Student: The target is lactate utilization protein from Bacillota: MDQHKNQLFEIKKKELKKAFQRNGIECLFLENKQELLDYLKTYLKDNKTVGVGGSMTLFETGVIDLLRKSPVQFLDRYQKDLTRDEVEDIFHQSLLADLYLTSSNAIDMQGNLYNIDGNGNRVAAMIYGPKKVLVIVGKNKIVEDEQAAIQYIQNVSAPANAMRLNKKTPCVQTGKCMNCQSDERICSMYTKISRQKQGRMSVFVIN

The starting minibinder is: DEELDEYLMDAGFADIDPENYELAKEILKEFKKKHNLEEITYGMVVTLLEAMVEEGEEFTDEKGLKKLDEWLAKQ

Predicted structure:
């Protein structure tokens, strides 16, 4: 059987789906944002409470707009007139939502999700609380393993990088991550999710 | 300034292009100063986030400040 670029990519997709499945996580590959929106409509039934984690991806894909137009009870943290206390209340309510949509900073070929978070509300909801979690990522978030995930996040997350540079950590002084124990670490909440109860979490990878 | 980075990370700026991230921070600081605001509010942050994802247009300081001015005029 001939080796082909498309065949190699399909093999990687199959491997990733299997790895997530072993971890209790559904993984789907979608071609574009319209296919994503069409698929998400199957989850957006009336009387569902829906929360979201902080994610530019949810704006870029049109998910926020879809939620606002849907018959769900949208716990909309992105309303422009909210005070910080009101946003925090929405974060707490979202931990009890029927459905939670967010993105992830990286996913790896062993079916793990990696996130770095400042406030913690997003990673808390991903770990436990909402009945169903949908994680939306571009394929550029796929990395080989945990070490690659850490390097990827540190290289591409502008806020994490900015906080690292404002601290006097070994990585700022050497230009390399040294797994420091400094009190000034920028990694407030680093999480690795390696398993979920079957049926609770789905990862949608957008081409 | 440290709290701004954490605030923006939580709002959804974790994965944007670094040049656009720094531009967004400068726009927010300039807007706050221009209008003598005591703080960067959630409405300012969301307004910029929406401006950054608009199709067909490159994000610029002029676009960001204009969107914020428009938002403030509606308040």
């Amino acid at each position: 059987m001939d080796q082909h670029k498309n065949q190699l990519f399909e093999i990687k997709k199959k491997e990733l789906k299997k790895a997530f499945q072993r971890n209790g996580i559904e993984c789907l590959f979608l071609e574009n944002k319209q296919e994503l929106l069409d698929y998400l409509k199957t989850y957006l039934k009336d009387n569902k409470t829906v929360g979201v984690g902080g994610s530019m991806t949810l704006f870029e894909t049109g998910v926020i707009d879809l939620l606002r137009k849907s018959p769900v009870q949208f716990l909309d943290r992105y309303q422009k007139d909210l005070t910080r206390d009101e946003v925090e209340d929405i974060f707490h309510q979202s931990l009890l939502a029927d459905l939670y949509l967010t993105s992830s900073n990286a996913i790896d070929m062993q079916g793990n999700l990696y996130n770095i978070d400042g406030n913690g509300n997003r990673v808390a909801a991903m770990i436990y609380g909402p009945k169903k979690v949908l994680v939306i990522v571009g394929k550029n978030k796929i990395v080989e393993d945990e070490q690659a995930a850490i390097q990827y996040i540190q290289n591409v997350s502008a806020p994490a990088n900015a906080m690292r540079l404002n601290k006097k950590t070994p990585c700022v002084q050497t230009g390399k991550c040294m797994n420091c124990q400094s009190d000034e670490r920028i990694c407030s909440m680093y999480t690795k999710i390696s398993r979920q109860k079957q049926g609770r979490m789905s990862v949608f990878v957008i081409n | 300034d440290e709290e701004l980075d954490e605030y923006l990370m939580d709002a959804g700026f974790a994965d944007i292009d670094p040049e656009n991230y720094e531009l967004a921070k400068e726009i927010l600081k300039e807007f706050k100063k221009k209008h003598n605001l005591e703080e960067i509010t959630y409405g300012m942050v969301v307004t910029l986030l929406e401006a950054m994802v608009e199709e067909g247009e490159e994000f610029t300081d002029e676009k960001g400040l204009k969107k914020l001015d428009e938002w403030l005029a509606k308040q």

Tutor: All structures and binding outcomes here are computational predictions, not measurements.

Student: Would the binder's V46E variant be expected to bind less well than the starting design?

Tutor: Yes, much weaker binding is predicted. V46, in helix 3, rests against the target's Y78 and K80; with glutamate, no reliable bound arrangement emerges. Burying a charge there probably costs too much, even beside a lysine. The starting design remains our baseline.

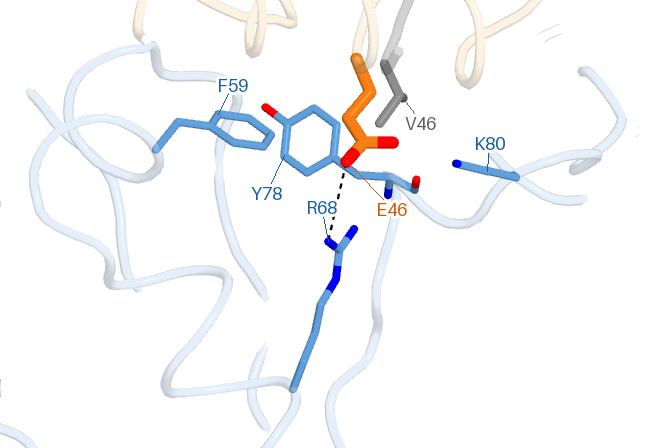
V46E near target F59, R68, Y78 and K80, with the old side chain gray, the new one orange and target residues blue. Throughout, dashed lines are the polar contacts of just the one model drawn; the text goes by what most predictions agree on, which may be fewer bonds.

Student: How would you describe the predicted impact of A11F with L49Y on binding?

Tutor: Strongly negative, most likely. F11 reaches the target's T83, R84 and V87, and Y49 adds hydrogen bonds to the target backbone at S55 and M56. But the binder shifts, and its D10 loses a salt bridge to target R77. The added bulk may displace it, though neither ring can be blamed alone.

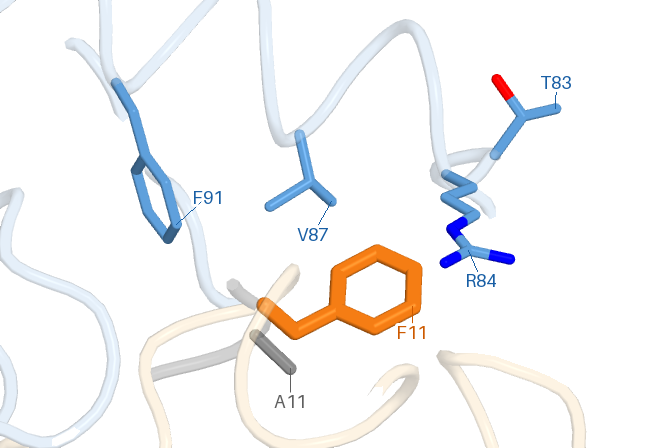
A11F near target T83, R84, V87 and F91, with the old binder overlaid on the new pose.

Student: I'd welcome your opinion on whether E2D with V53K pushes the predicted affinity up or down.

Tutor: Far down. E2 has no steady target contact, whereas V53 lies against the target's M56, F59 and E60. The variant finds no convincing placement. Lysine may suit that largely greasy patch poorly, but the two mutations aren't separated.

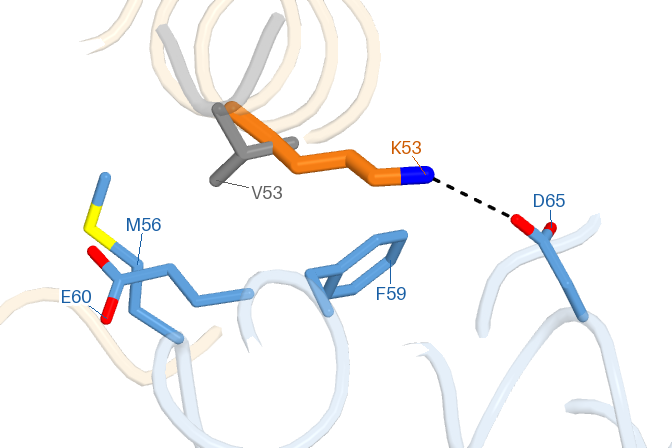
V53K near target M56, F59, E60 and D65.

Student: If we swap in E6W and F13W, does the modelled binder hold on any differently?

Tutor: Yes, its predicted hold weakens. Position 6 moves from the target's M163 to R84, and position 13 from the target's M56 to N161 and I186. The binder shifts, losing its G12 backbone hydrogen bond to target M56 and its D15 salt bridge to target K141. Two tryptophans may be too bulky for the original fit.

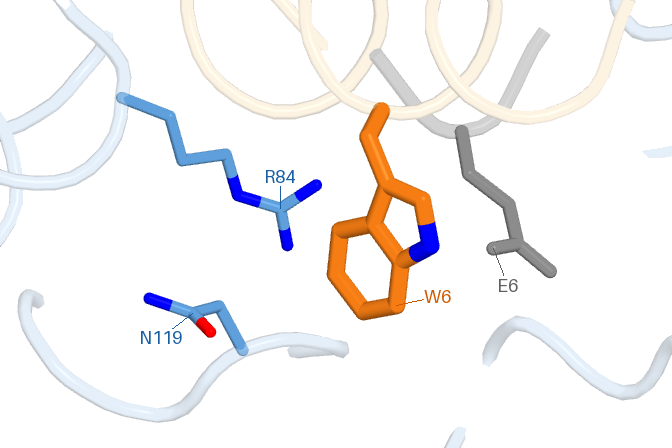
E6W near target R84 and N119.

Student: Will the target be bound less tightly after E6I, according to the predictions?

Tutor: No, tighter binding is predicted, making this the baseline. Position 6, in helix 1, trades the target's M163 for N119. New hydrogen bonds link binder D10, A14 and W71 to target N121, A158 and K80, respectively. A compact, uncharged side chain may let the helix settle better.

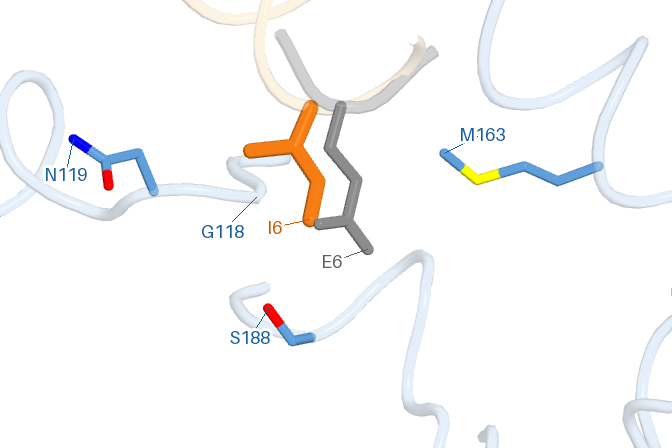
E6I near target G118, N119, M163 and S188.

Student: Would the variant with E2R and Y42Q be preferred over that baseline for engaging the target?

Tutor: Yes, it is predicted to bind far better, and becomes the baseline. Position 2 exchanges contact with target I186 for a hydrogen bond to target R185's backbone. Y42 hydrogen-bonds to target R77 and touches V87; Q42 bonds to the target backbone at R77 and Q79 while nestling against K80, L82 and V87. The binder's G43 also gains a backbone bond to target K80. Glutamine's slender amide seems suited to this loop, although the credit belongs to the pair.

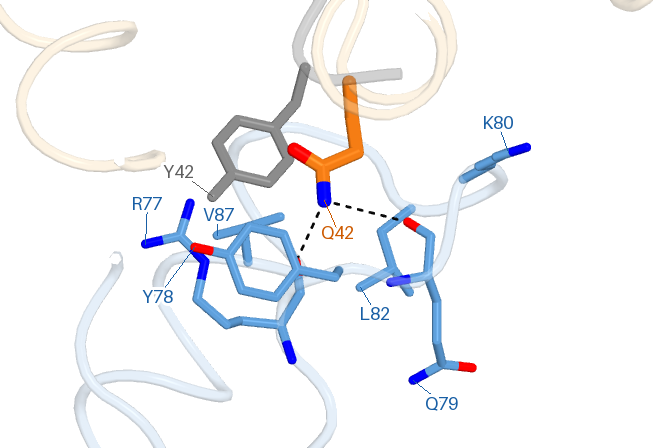
Y42Q near target R77, Y78, Q79, K80, L82 and V87.

Student: Would weaker binding be expected from Q42I with L49V?

Tutor: Yes, far weaker binding is predicted, with no dependable bound position. Isoleucine cannot make Q42's side-chain hydrogen bonds, and valine may fall short of the target's F59, which L49 touches. Either could matter.

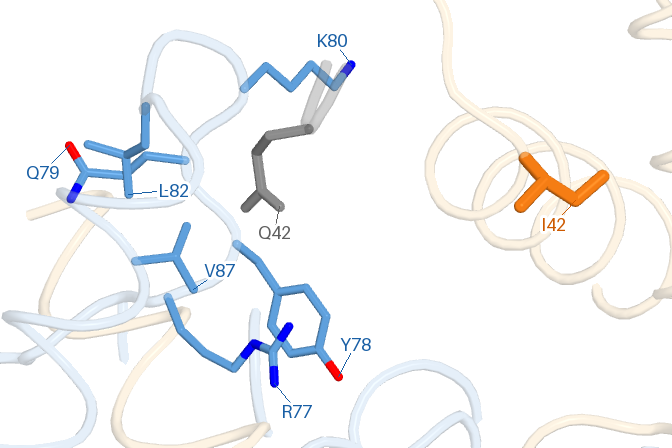
Q42I overlaid on the baseline pose, near target R77, Q79, K80, L82 and V87.

Student: How would you describe the expected impact of I6T?

Tutor: Negligible, most likely, so I6 stays. Both side chains touch the target's G118 and N119. They share a compact, branched shape, which may matter more here than greasiness.

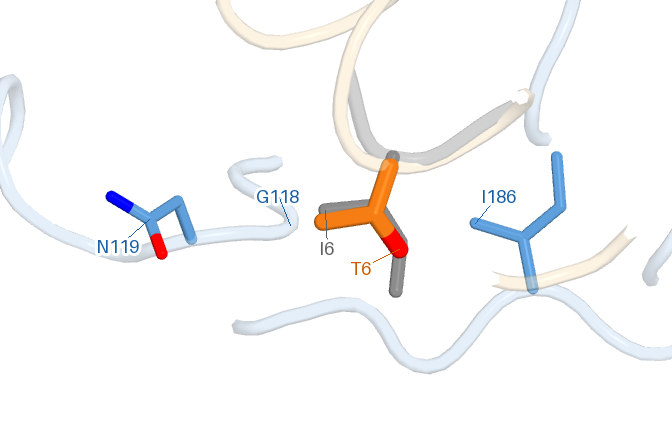
I6T near target G118, N119 and I186.

Student: Does A14F with Q42F push the computed affinity up or down?

Tutor: Sharply down, and the binder's placement becomes uncertain. A14's backbone hydrogen-bonds to the target's S157 and A158, a close approach that a ring might obstruct. Phenylalanine at 42 also removes the amide that bonds to the target's loop. Their shares of the loss are unknown.

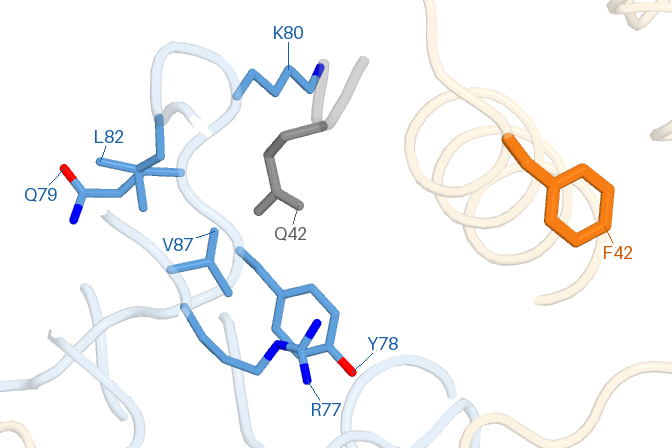
Q42F overlaid on the baseline pose, near target R77, Q79, K80, L82 and V87.

Student: If we swap in D17I, is the binder expected to hold on differently?

Tutor: Yes, it is expected to lose some hold. Neither side chain at this loop position steadily touches the target. The binder's D15 moves from target N105 to S55 and M56, and its I40 loses a backbone bond to target R84. The effect looks indirect, and the contacts don't reveal its cause.

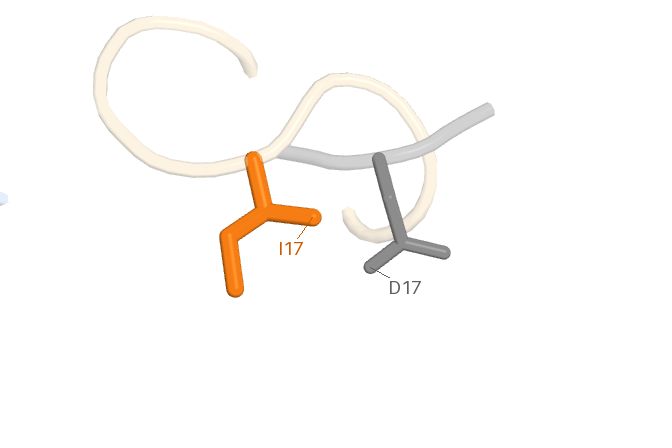
D17I, with no target residue close enough to be drawn.

Student: Will the modelled target be bound less tightly after I16D with Q42F?

Tutor: Yes, much less tightly in the prediction. I16 leans on the target's M56, whereas D16 sits near the target's E60, where like charges presumably repel. F42 only grazes target R77 and V87, without glutamine's hydrogen bonds, and the binder shifts. Both mutations plausibly contribute.

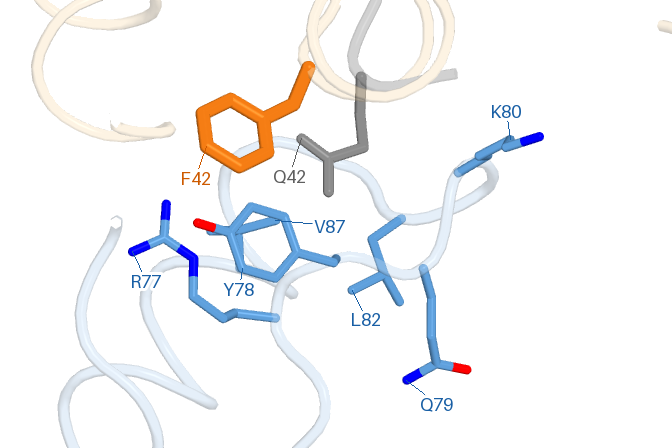
Q42F near target R77, Y78, Q79, K80, L82 and V87.

Student: Would R2L with D10K be preferred over the baseline?

Tutor: No, the baseline is predicted to bind far better. D10 forms a salt bridge with the target's R77, hydrogen-bonds to its N121 and touches its F91; K10 keeps no steady contact. L2 loses the bond to target R185 and merely brushes D183. Reversing the charge beside an arginine is a likely culprit, though it isn't isolated.

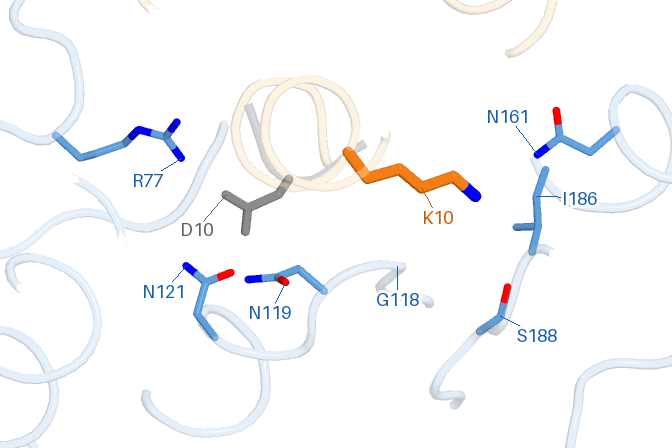
D10K near target R77, G118, N119 and N121.

Student: Would I16S with G43S be expected to bind less well?

Tutor: Yes, weaker binding is predicted. S16 still touches target M56, and S43 keeps the backbone bond to target K80 while adding contact there. However, binder G12 and F13 let go of target M56, and binder D10 loses target N121. Those losses may outweigh the gains, with either serine potentially responsible.

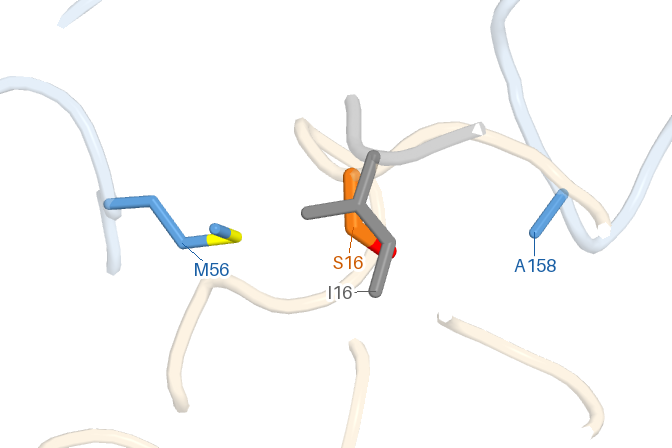
I16S near target M56 and A158.

Student: And how would you describe the predicted impact of I16V?

Tutor: Most likely negligible, so I16 stays. Valine preserves the nonpolar contact with target M56. Binder F13 loses that methionine, and binder D15 loses target N105, apparently at little cost.

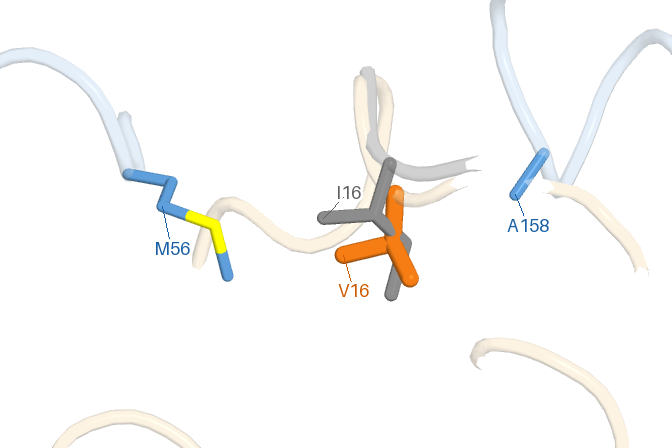
I16V near target M56 and A158.

Student: In your opinion, does L49F push the predicted affinity up or down?

Tutor: Down. L49 touches the target's F59, while F49 also reaches its M56 and Y78. The F13 and D15 contacts just mentioned disappear again, but so does the backbone bond between binder G12 and target M56. I infer that the ring crowds the binder's loop away from that methionine.

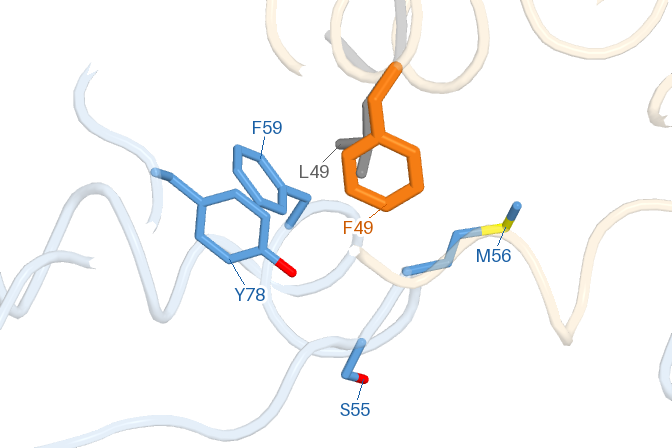
L49F near target S55, M56, F59 and Y78.

Student: If we swap in I16M, does the modelled hold change?

Tutor: Not really; it is predicted to be about the same, and the baseline stays. Methionine, like isoleucine, offers a nonpolar surface to target M56. Those same F13 and D15 contacts go, while binder E50 regains a salt bridge to target R68 that the starting design has.

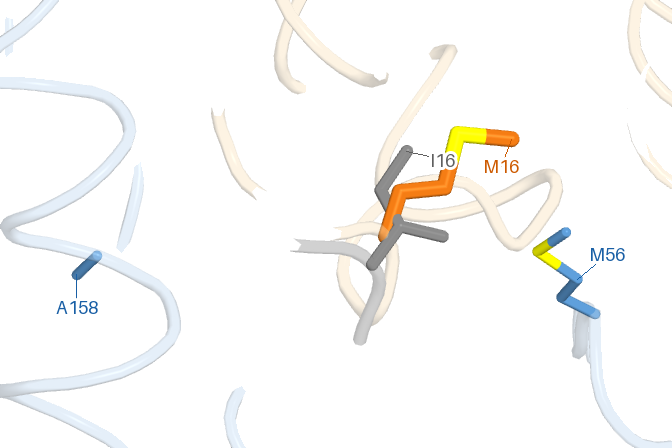
I16M near target M56 and A158.

Student: Which design comes out best overall?

Tutor: The one carrying E2R, E6I and Y42Q, with a confidently modelled interface and far better predicted binding than the start: DRELDIYLMDAGFADIDPENYELAKEILKEFKKKHNLEEITQGMVVTLLEAMVEEGEEFTDEKGLKKLDEWLAKQ

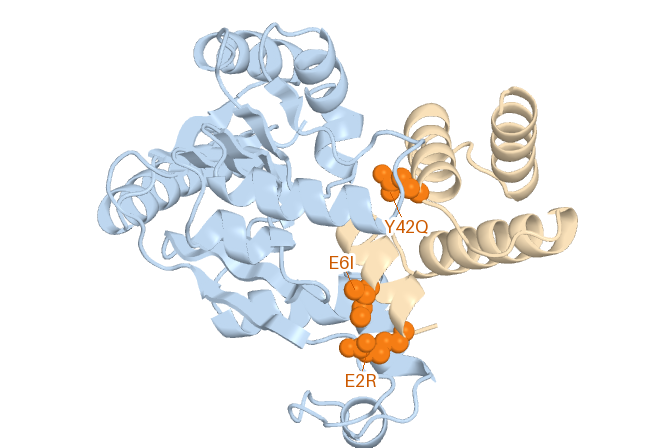
The final complex, with the target pale blue, the binder pale orange, and the E2R, E6I and Y42Q side chains as orange spheres.

Student: So what does this target want from a binder?

Tutor: In the binder's helix 1, the predictions favor an acidic D10 facing target R77, and a compact, uncharged residue at 6, isoleucine or threonine, against target G118 and N119. They also favor R2 and Q42 together, both using their side chains to hydrogen-bond to the target's backbone.

In the loop after helix 1, the favored design keeps small G12 and A14, whose backbones bond to target M56, S157 and A158. Position 16 accepts isoleucine, valine or methionine against target M56. In helix 3, moderately sized nonpolar V46, L49 and V53 cover the target's Y78, F59 and M56.

The predictions argue against glutamate at 46, phenylalanine at 49 and isoleucine at 17. With less certainty, since these mutations come in pairs, they also discourage charges at 16 and 53, a positive residue at 10, nonpolar replacements for Q42, and added bulk at 11, 13 and 14. Extra contact seems a poor trade when it disturbs the backbone hydrogen bonds that seat the binder.